Student: One glutamate on the target, a DNA-binding ferritin-like protein (Dps family) from Bacilli, draws hydrogen bonds from a whole stretch of a nanobody's CDR2 loop.

The target is: MENKRSLLDCMLGLEEKKVWKAMEARAKELPESYYEDYKALQKYLWISGTGEWEQSKLIFNGLLDLLEELAAEGRQLTDVTGPDVAAFCDELAENKDWRDKYRQKLNKSVKLEEI

The starting nanobody is: QVQLVESGGGLVQAGGSLRLSCAVSGRDFSKNAMGWFRQAPGKEREFVATISAGGVGTLYADSVKGRFTISRDTAKNMVFLQMNSLKIEDTALYYCAVARESFIFRFRSERSYAYWGQGTQVTVSS

Predicted starting complex, target first:
Amino acid sequence: MENKRSLLDCMLGLEEKKVWKAMEARAKELPESYYEDYKALQKYLWISGTGEWEQSKLIFNGLLDLLEELAAEGRQLTDVTGPDVAAFCDELAENKDWRDKYRQKLNKSVKLEEI
Amino acid sequence: QVQLVESGGGLVQAGGSLRLSCAVSGRDFSKNAMGWFRQAPGKEREFVATISAGGVGTLYADSVKGRFTISRDTAKNMVFLQMNSLKIEDTALYYCAVARESFIFRFRSERSYAYWGQGTQVTVSS
């Protein structure tokens, strides 16, 4: 067993590490070519994105959902993304819908009228 | 008010083509995925196709893959479904839908869509 602690692992708490390991376990159940696709997508999104955990969690779980469905149907990732897989990933990374919930939470916890 | 209005349905012979349009108004959905569903009489509503917000990602039900093409005009808040090589089994009420997110990973799930149109009837005759 290799006990690696990447720079990412040092930045994540215990609960986040459990979620990450669960996603990796899901990924390893994919057929080999789909697993390789997942790892390529994960690496690209990690390098090119903002690195925000909530966004990464949503995107990676979503990609696993997609790849599991594609594998079950014998369909290829490029059937979804077209030939420019990076453009597909860039579009995914631009989605900040998760932010709206955290914006609302901040606004509720700060009592502006008391100042 | 958000409104989705489908058009372009009608009666067509098997092997023919139709183009459905959906005009979306009341809000800017340039950052939302859009899709088409259909419901044949006596059946559950089923996924047909979805397109990502930027138009890069597309997904199709197996039953329509290679025959149907989804596209969108983000500036005009429209989504389209080009239906070629129509079969009798394609007869259904076709619904336009707008997603909550920019891409739908579980593409068959109706719960991923926030707004729905009234539908346009497509009838394919032999």

Tutor: That is target Glu91, numbering sequentially along each chain. All structures here are modeled, so every binding effect is a prediction, not a measurement. Edited residues always belong to the binder, and the partners they touch to the target.

Student: The first step is p.Asn32Arg in CDR1 with p.Arg111Glu in CDR3. Neither old residue has a steady contact. What does this do to the strength of the complex?

Tutor: Nothing notable is predicted. Neither new side chain finds a steady partner, so the starting sequence remains the working design.

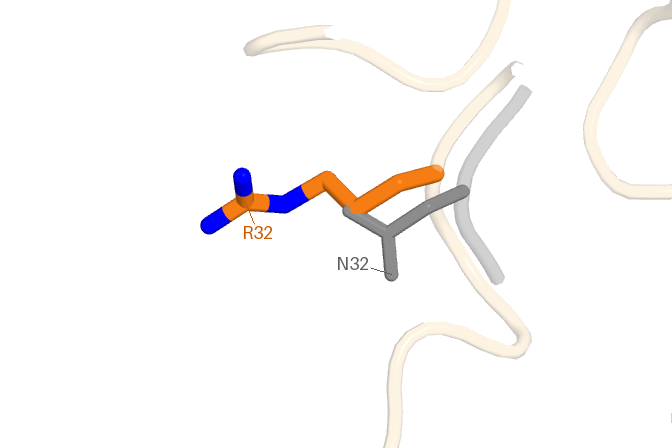
Binder p.Asn32Arg, with no target residue near enough to draw; close-ups show old side chains gray, new ones orange and target residues blue. Each close-up shows one of several predicted models, with close polar atoms joined by dashes; the discussion ignores those that don't recur across predictions.

Student: CDR2's Leu59 rests on Leu66 and Val80, while CDR3's Arg106 forms a salt bridge with Asp65, close to Arg26. Do p.Leu59Phe and p.Arg106Ser strengthen binding?

Tutor: No, predicted binding gets much weaker, with no reliable pose, so both are dropped. Serine cannot keep the salt bridge and phenylalanine may crowd its neighbors, but either could be responsible.

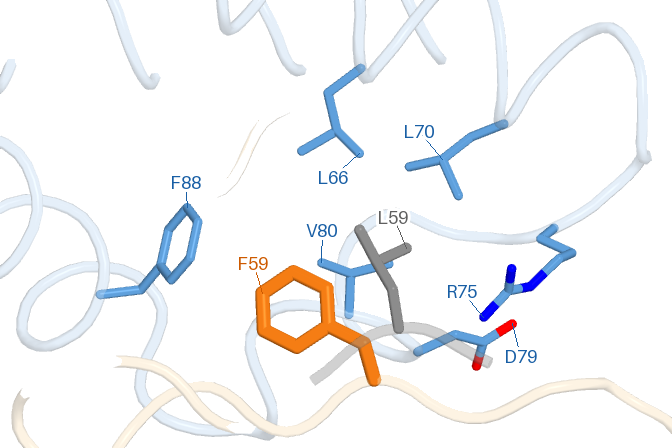
Binder p.Leu59Phe near target Leu66, Leu70 and Val80.

Student: In CDR3, Phe103 touches Leu66, Val80, Phe88 and Leu92; Phe105 touches Gly62, Leu63 and Leu92; and Arg108 pairs with Glu69 and Glu73. Can you tell me whether p.Phe103Ile, p.Phe105Arg and p.Arg108Tyr improve affinity?

Tutor: No, computed affinity drops sharply, and the working design stands. The binder's placement is uncertain, though pushing a charge into a hydrophobic patch is one plausible cost.

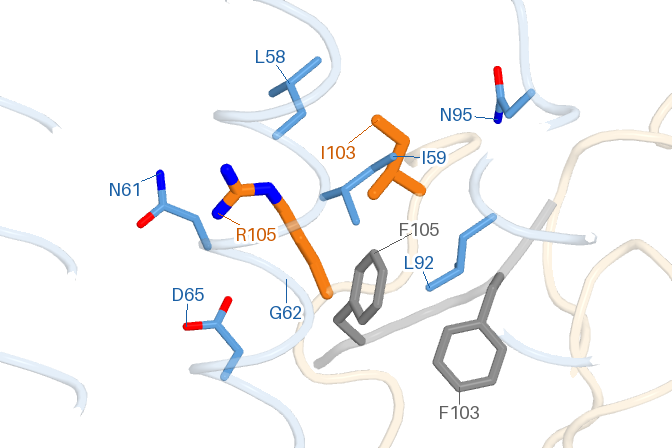
Binder p.Phe103Ile and p.Phe105Arg near target Leu58, Gly62 and Leu92.

Student: CDR2's Ser52 hydrogen-bonds to Glu91, and CDR3's Ser102 to Asn95. Would the variant with p.Ser52Asn and p.Ser102Asp bind less well?

Tutor: Yes, far less well in the model, so neither stays. There is no dependable pose, but aspartate may be repelled by this acidic surface, and asparagine may be too long for serine's bond.

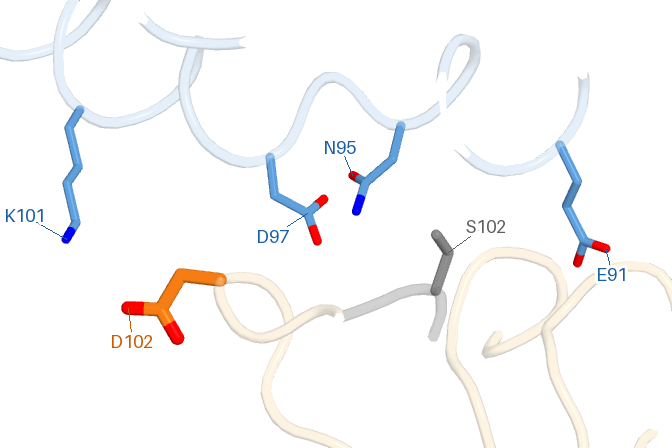
Binder p.Ser102Asp near target Glu91, Asn95 and Asp97.

Student: Ala53 in CDR2 bonds to Glu91 through its backbone, Phe105 lies on its hydrophobic patch, and Ser109 in CDR3 has no steady partner. What do p.Ala53Ser, p.Phe105Leu and p.Ser109Lys do to the complex?

Tutor: They are predicted to strengthen it greatly, making this the working design. Ser53 adds a side-chain bond to Glu91, Leu105 keeps the old contacts and reaches Phe88, and Lys109 grazes Glu69. Binder Gly55 also bonds to Glu91, and binder Lys31 meets Asn95 and Asp97, although Lys65 loses Asp79 and Ser102 loses Asn95. Fuller bonding around Glu91 and a snugger leucine may both help, but no edit is isolated.

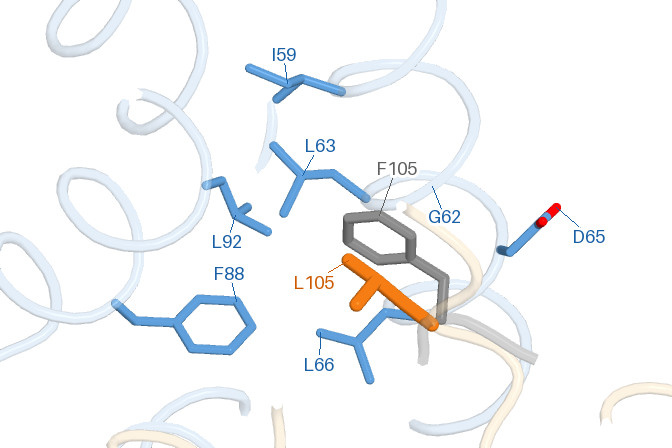
Binder p.Phe105Leu near target Gly62, Leu63, Phe88 and Leu92.

Student: Asn32 now brushes Asp97, and Arg108 pairs with Glu73 but sits near the like-charged Arg75. Do p.Asn32Arg and p.Arg108Ser strengthen binding?

Tutor: Yes, modeled binding strengthens, and both join the working design. Arg32 forms a salt bridge with Asp97, while Ser108 hydrogen-bonds to Glu69, perhaps relieving repulsion from Arg75. Binder Phe103 gains Leu92 and Trp98. Arg32 found no partner in the first step, so its usefulness may depend on the surrounding edits.

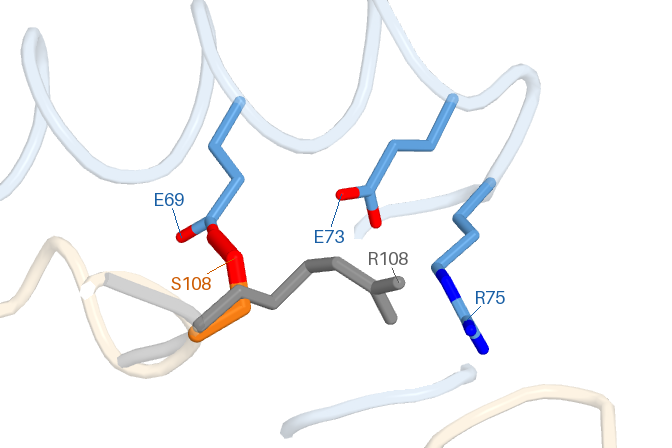
Binder p.Arg108Ser near target Glu69, Glu73 and Arg75.

Student: Phe103 now nestles among Leu58, Ile59, Leu92, Asn95 and Trp98. Leu105 covers Gly62, Leu63 and Leu92, and Arg106 pairs with Asp65 and Glu68. Do p.Phe103Leu, p.Leu105Val and p.Arg106Tyr improve affinity?

Tutor: No, predicted affinity falls steeply, and all are discarded. Leu103 keeps only Leu58 and Asn95, Val105 has no steady contact, and Tyr106 lies against Leu66 and Phe88 without the salt bridges. The smaller side chains probably underfill the patch, and the lost charge may add to the cost.

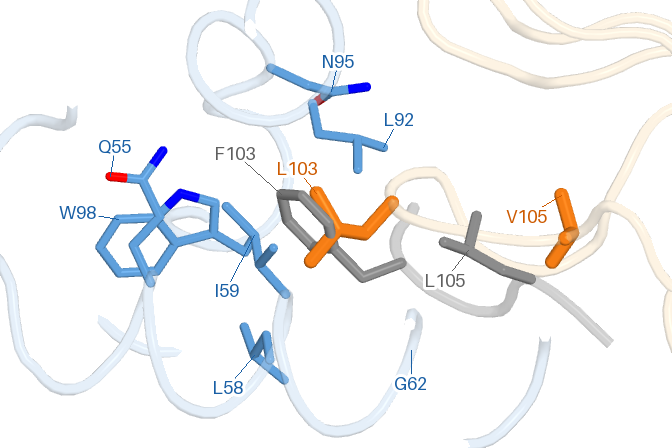
Binder p.Phe103Leu and p.Leu105Val near target Leu58, Ile59, Leu92 and Trp98.

Student: Gly57 in CDR2 just skims Val80, Phe88 and Glu91, and Ser108 bonds to Glu69. Would p.Gly57Asp with p.Ser108Ile bind less well?

Tutor: Yes, much less well by prediction, so we keep the working design. No clear pose emerges. Aspartate could bring negative charge near Glu91, and isoleucine has no hydroxyl for Glu69.

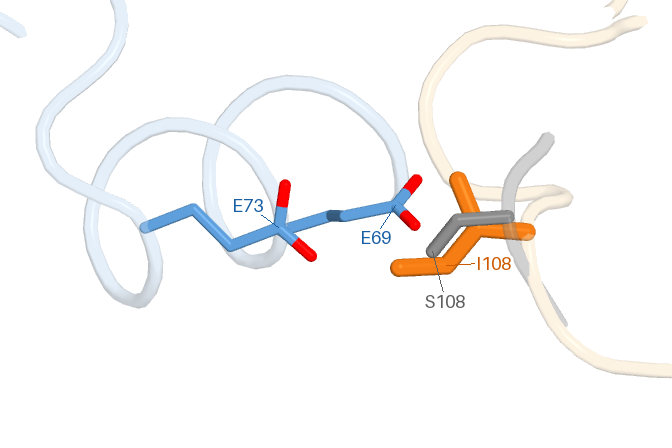
Binder p.Ser108Ile near target Glu69 and Glu73.

Student: Leu59 now leans on Arg75, with Gly57 and Leu105 as before. What do p.Gly57Leu, p.Leu59Phe and p.Leu105Gly do to the complex?

Tutor: They weaken it greatly in the model, leaving no credible pose, and are set aside. Glycine strips away the hydrophobic side chain at 105, while the other edits add bulk where room may be short.

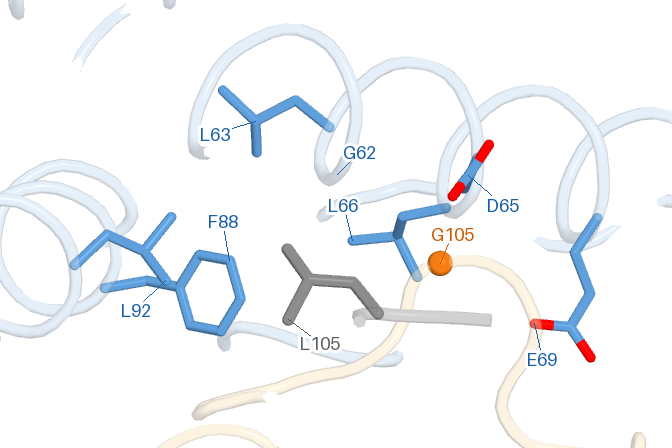
Binder p.Leu105Gly near target Gly62, Leu63 and Leu92.

Student: With Gly57 beside Phe88, Leu59 on Arg75 and Phe103 against Trp98, do p.Gly57Met, p.Leu59Arg and p.Phe103Tyr strengthen binding?

Tutor: No, computed binding gets far weaker, and none is kept. The pose is unsettled, but arginine might repel Arg75, and tyrosine might bury a hydroxyl among hydrophobic residues.

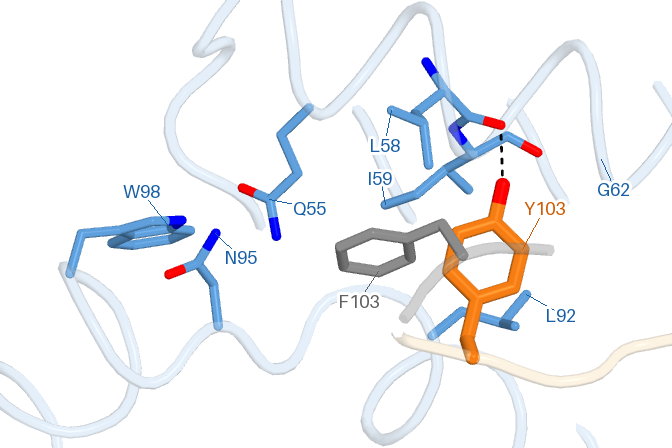
Binder p.Phe103Tyr near target Leu58, Ile59, Leu92 and Trp98.

Student: The backbone of CDR2's Gly55 bonds to Glu91, Leu59 touches Arg75, and Ser108 bonds to Glu69. Can you tell me whether p.Gly55Asn, p.Leu59Gln and p.Ser108Leu improve affinity?

Tutor: No, expected affinity drops a long way, so the working design holds. With no trustworthy pose, I can only suggest that the turn needs glycine's flexibility, or that Glu69 loses a polar partner.

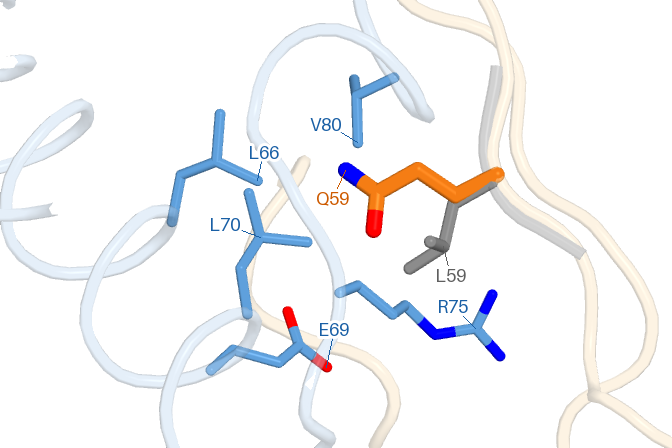
Binder p.Leu59Gln near target Leu66, Arg75 and Val80.

Student: Ser102 now hydrogen-bonds to Asp97, and Gly57 still skims Val80, Phe88 and Glu91. Would p.Gly57Tyr with p.Ser102His bind less well?

Tutor: Yes, predicted binding is far poorer, with no convincing placement, and both are left behind. Rings may not fit either spot. Every Gly57 replacement so far accompanies a large loss, though always alongside other edits.

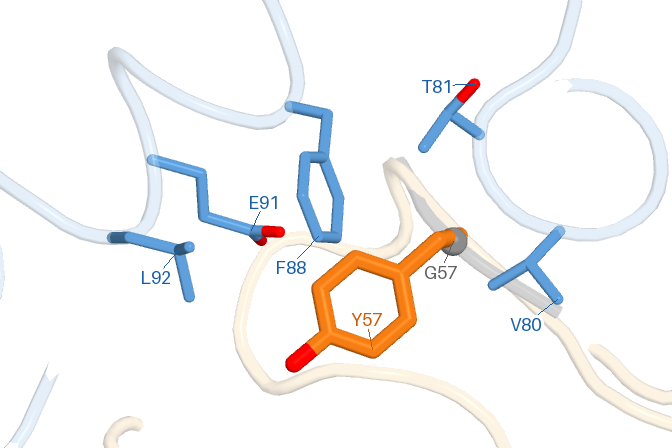
Binder p.Gly57Tyr near target Val80, Phe88 and Glu91.

Student: CDR2's Val56 sits against Ala87, Phe88 and Glu91, its backbone bonding to Glu91, and Phe103 fills its hydrophobic niche. What do p.Val56Gln and p.Phe103Gly do to the complex?

Tutor: They weaken the modeled complex severely and are not adopted. The pose is unreliable, but both remove hydrophobic packing, which is a likely cause.

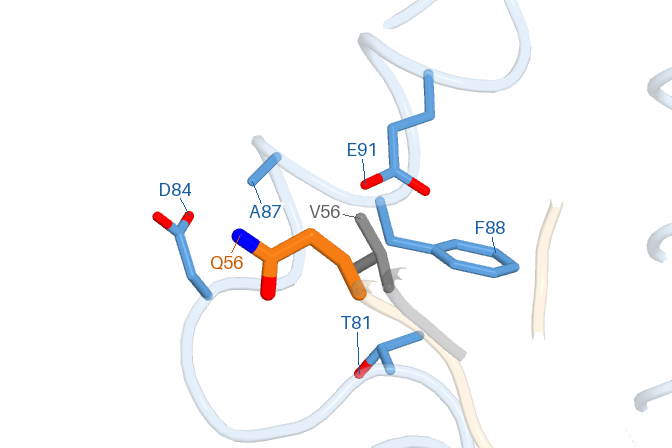
Binder p.Val56Gln near target Ala87, Phe88 and Glu91.

Student: CDR2's Thr58 bonds backbone to backbone with Val80, Val56 rests on Ala87 and Phe88, and Ser102 bonds to Asp97. Do p.Val56Leu, p.Thr58Ile and p.Ser102Gly strengthen binding?

Tutor: No, predicted binding gets much weaker, with no well-defined pose, so nothing changes. Glycine gives up serine's hydroxyl, and the larger side chains might disturb CDR2's fit.

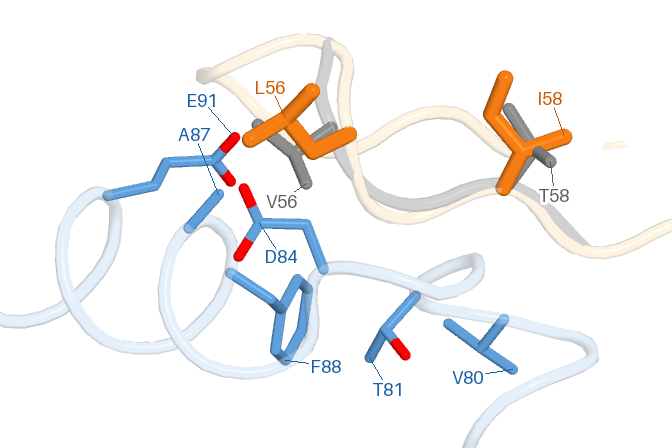
Binder p.Val56Leu and p.Thr58Ile near target Val80, Ala87 and Phe88.

Student: Ile104 and Ser112, both in CDR3, have no steady target contact. Do p.Ile104Ser and p.Ser112Asn improve affinity?

Tutor: Yes, computed affinity improves, and both are carried forward. Neither new residue has a steady partner, so their own contacts don't explain it. The loop may settle differently: binder Arg106 gains a salt bridge with Glu69 and binder Phe107 reaches Val80, while the backbone bonds from Ser53 to Glu91 and Phe107 to Glu69 disappear.

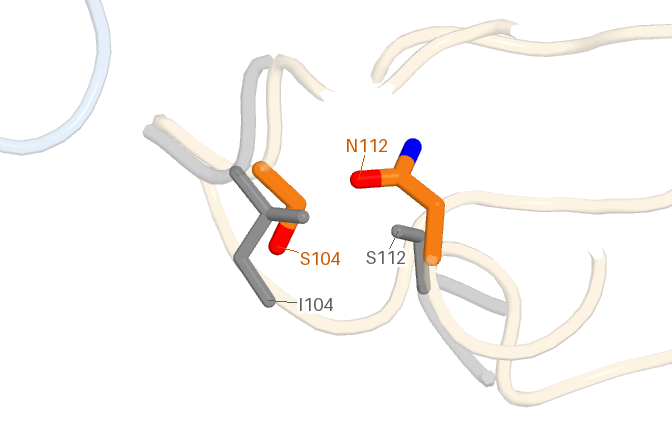
Binder p.Ile104Ser and p.Ser112Asn, with no target residue near enough to draw.

Student: Which design comes out best overall?

Tutor: The one carrying p.Asn32Arg, p.Ala53Ser, p.Ile104Ser, p.Phe105Leu, p.Arg108Ser, p.Ser109Lys and p.Ser112Asn. It is predicted to bind far better than the start, with a confidently modeled interface.

Its sequence is: QVQLVESGGGLVQAGGSLRLSCAVSGRDFSKRAMGWFRQAPGKEREFVATISSGGVGTLYADSVKGRFTISRDTAKNMVFLQMNSLKIEDTALYYCAVARESFSLRFSKERNYAYWGQGTQVTVSS

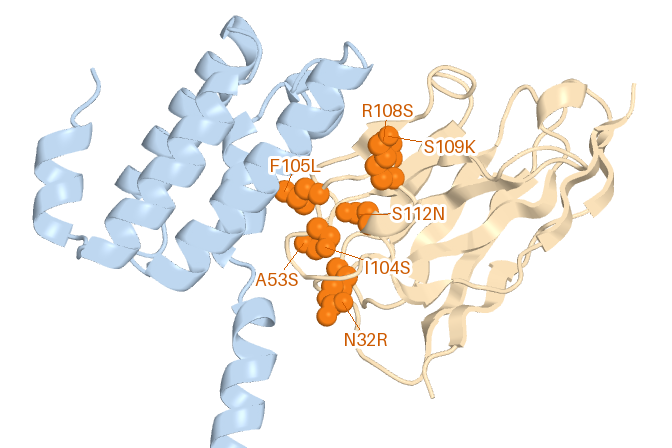
The whole final complex, with the target pale blue, the binder pale orange and side chains that differ from the start as orange spheres.

Student: So what does this target want from a binder?

Tutor: The predictions favor a hydrophobic center with polar and positive edges. Binder Phe103 supplies a large ring against target Leu58, Ile59, Leu92 and Trp98, Leu105 covers Gly62 and Leu63, and Phe107 meets Leu66 and Val80. In CDR2, they favor small residues: binder Ser52 and the backbone from Gly54 to Val56 hold target Glu91, with Val56 on Phe88 and Thr58 and Leu59 against Val80.

Around the edge, binder Arg32 and Ser102 engage target Asp97, Arg106 pairs with Asp65, Glu68 and Glu69, Lys109 pairs with Glu69, and Ser108 ends up bonding to Glu73.

The predictions disfavor shrinking binder Phe103 or Leu105, adding bulk at 55 to 59, removing Arg106's charge, replacing Ser102, or putting isoleucine or leucine at 108. Since the edits come in groups, each warning is an inference about combinations.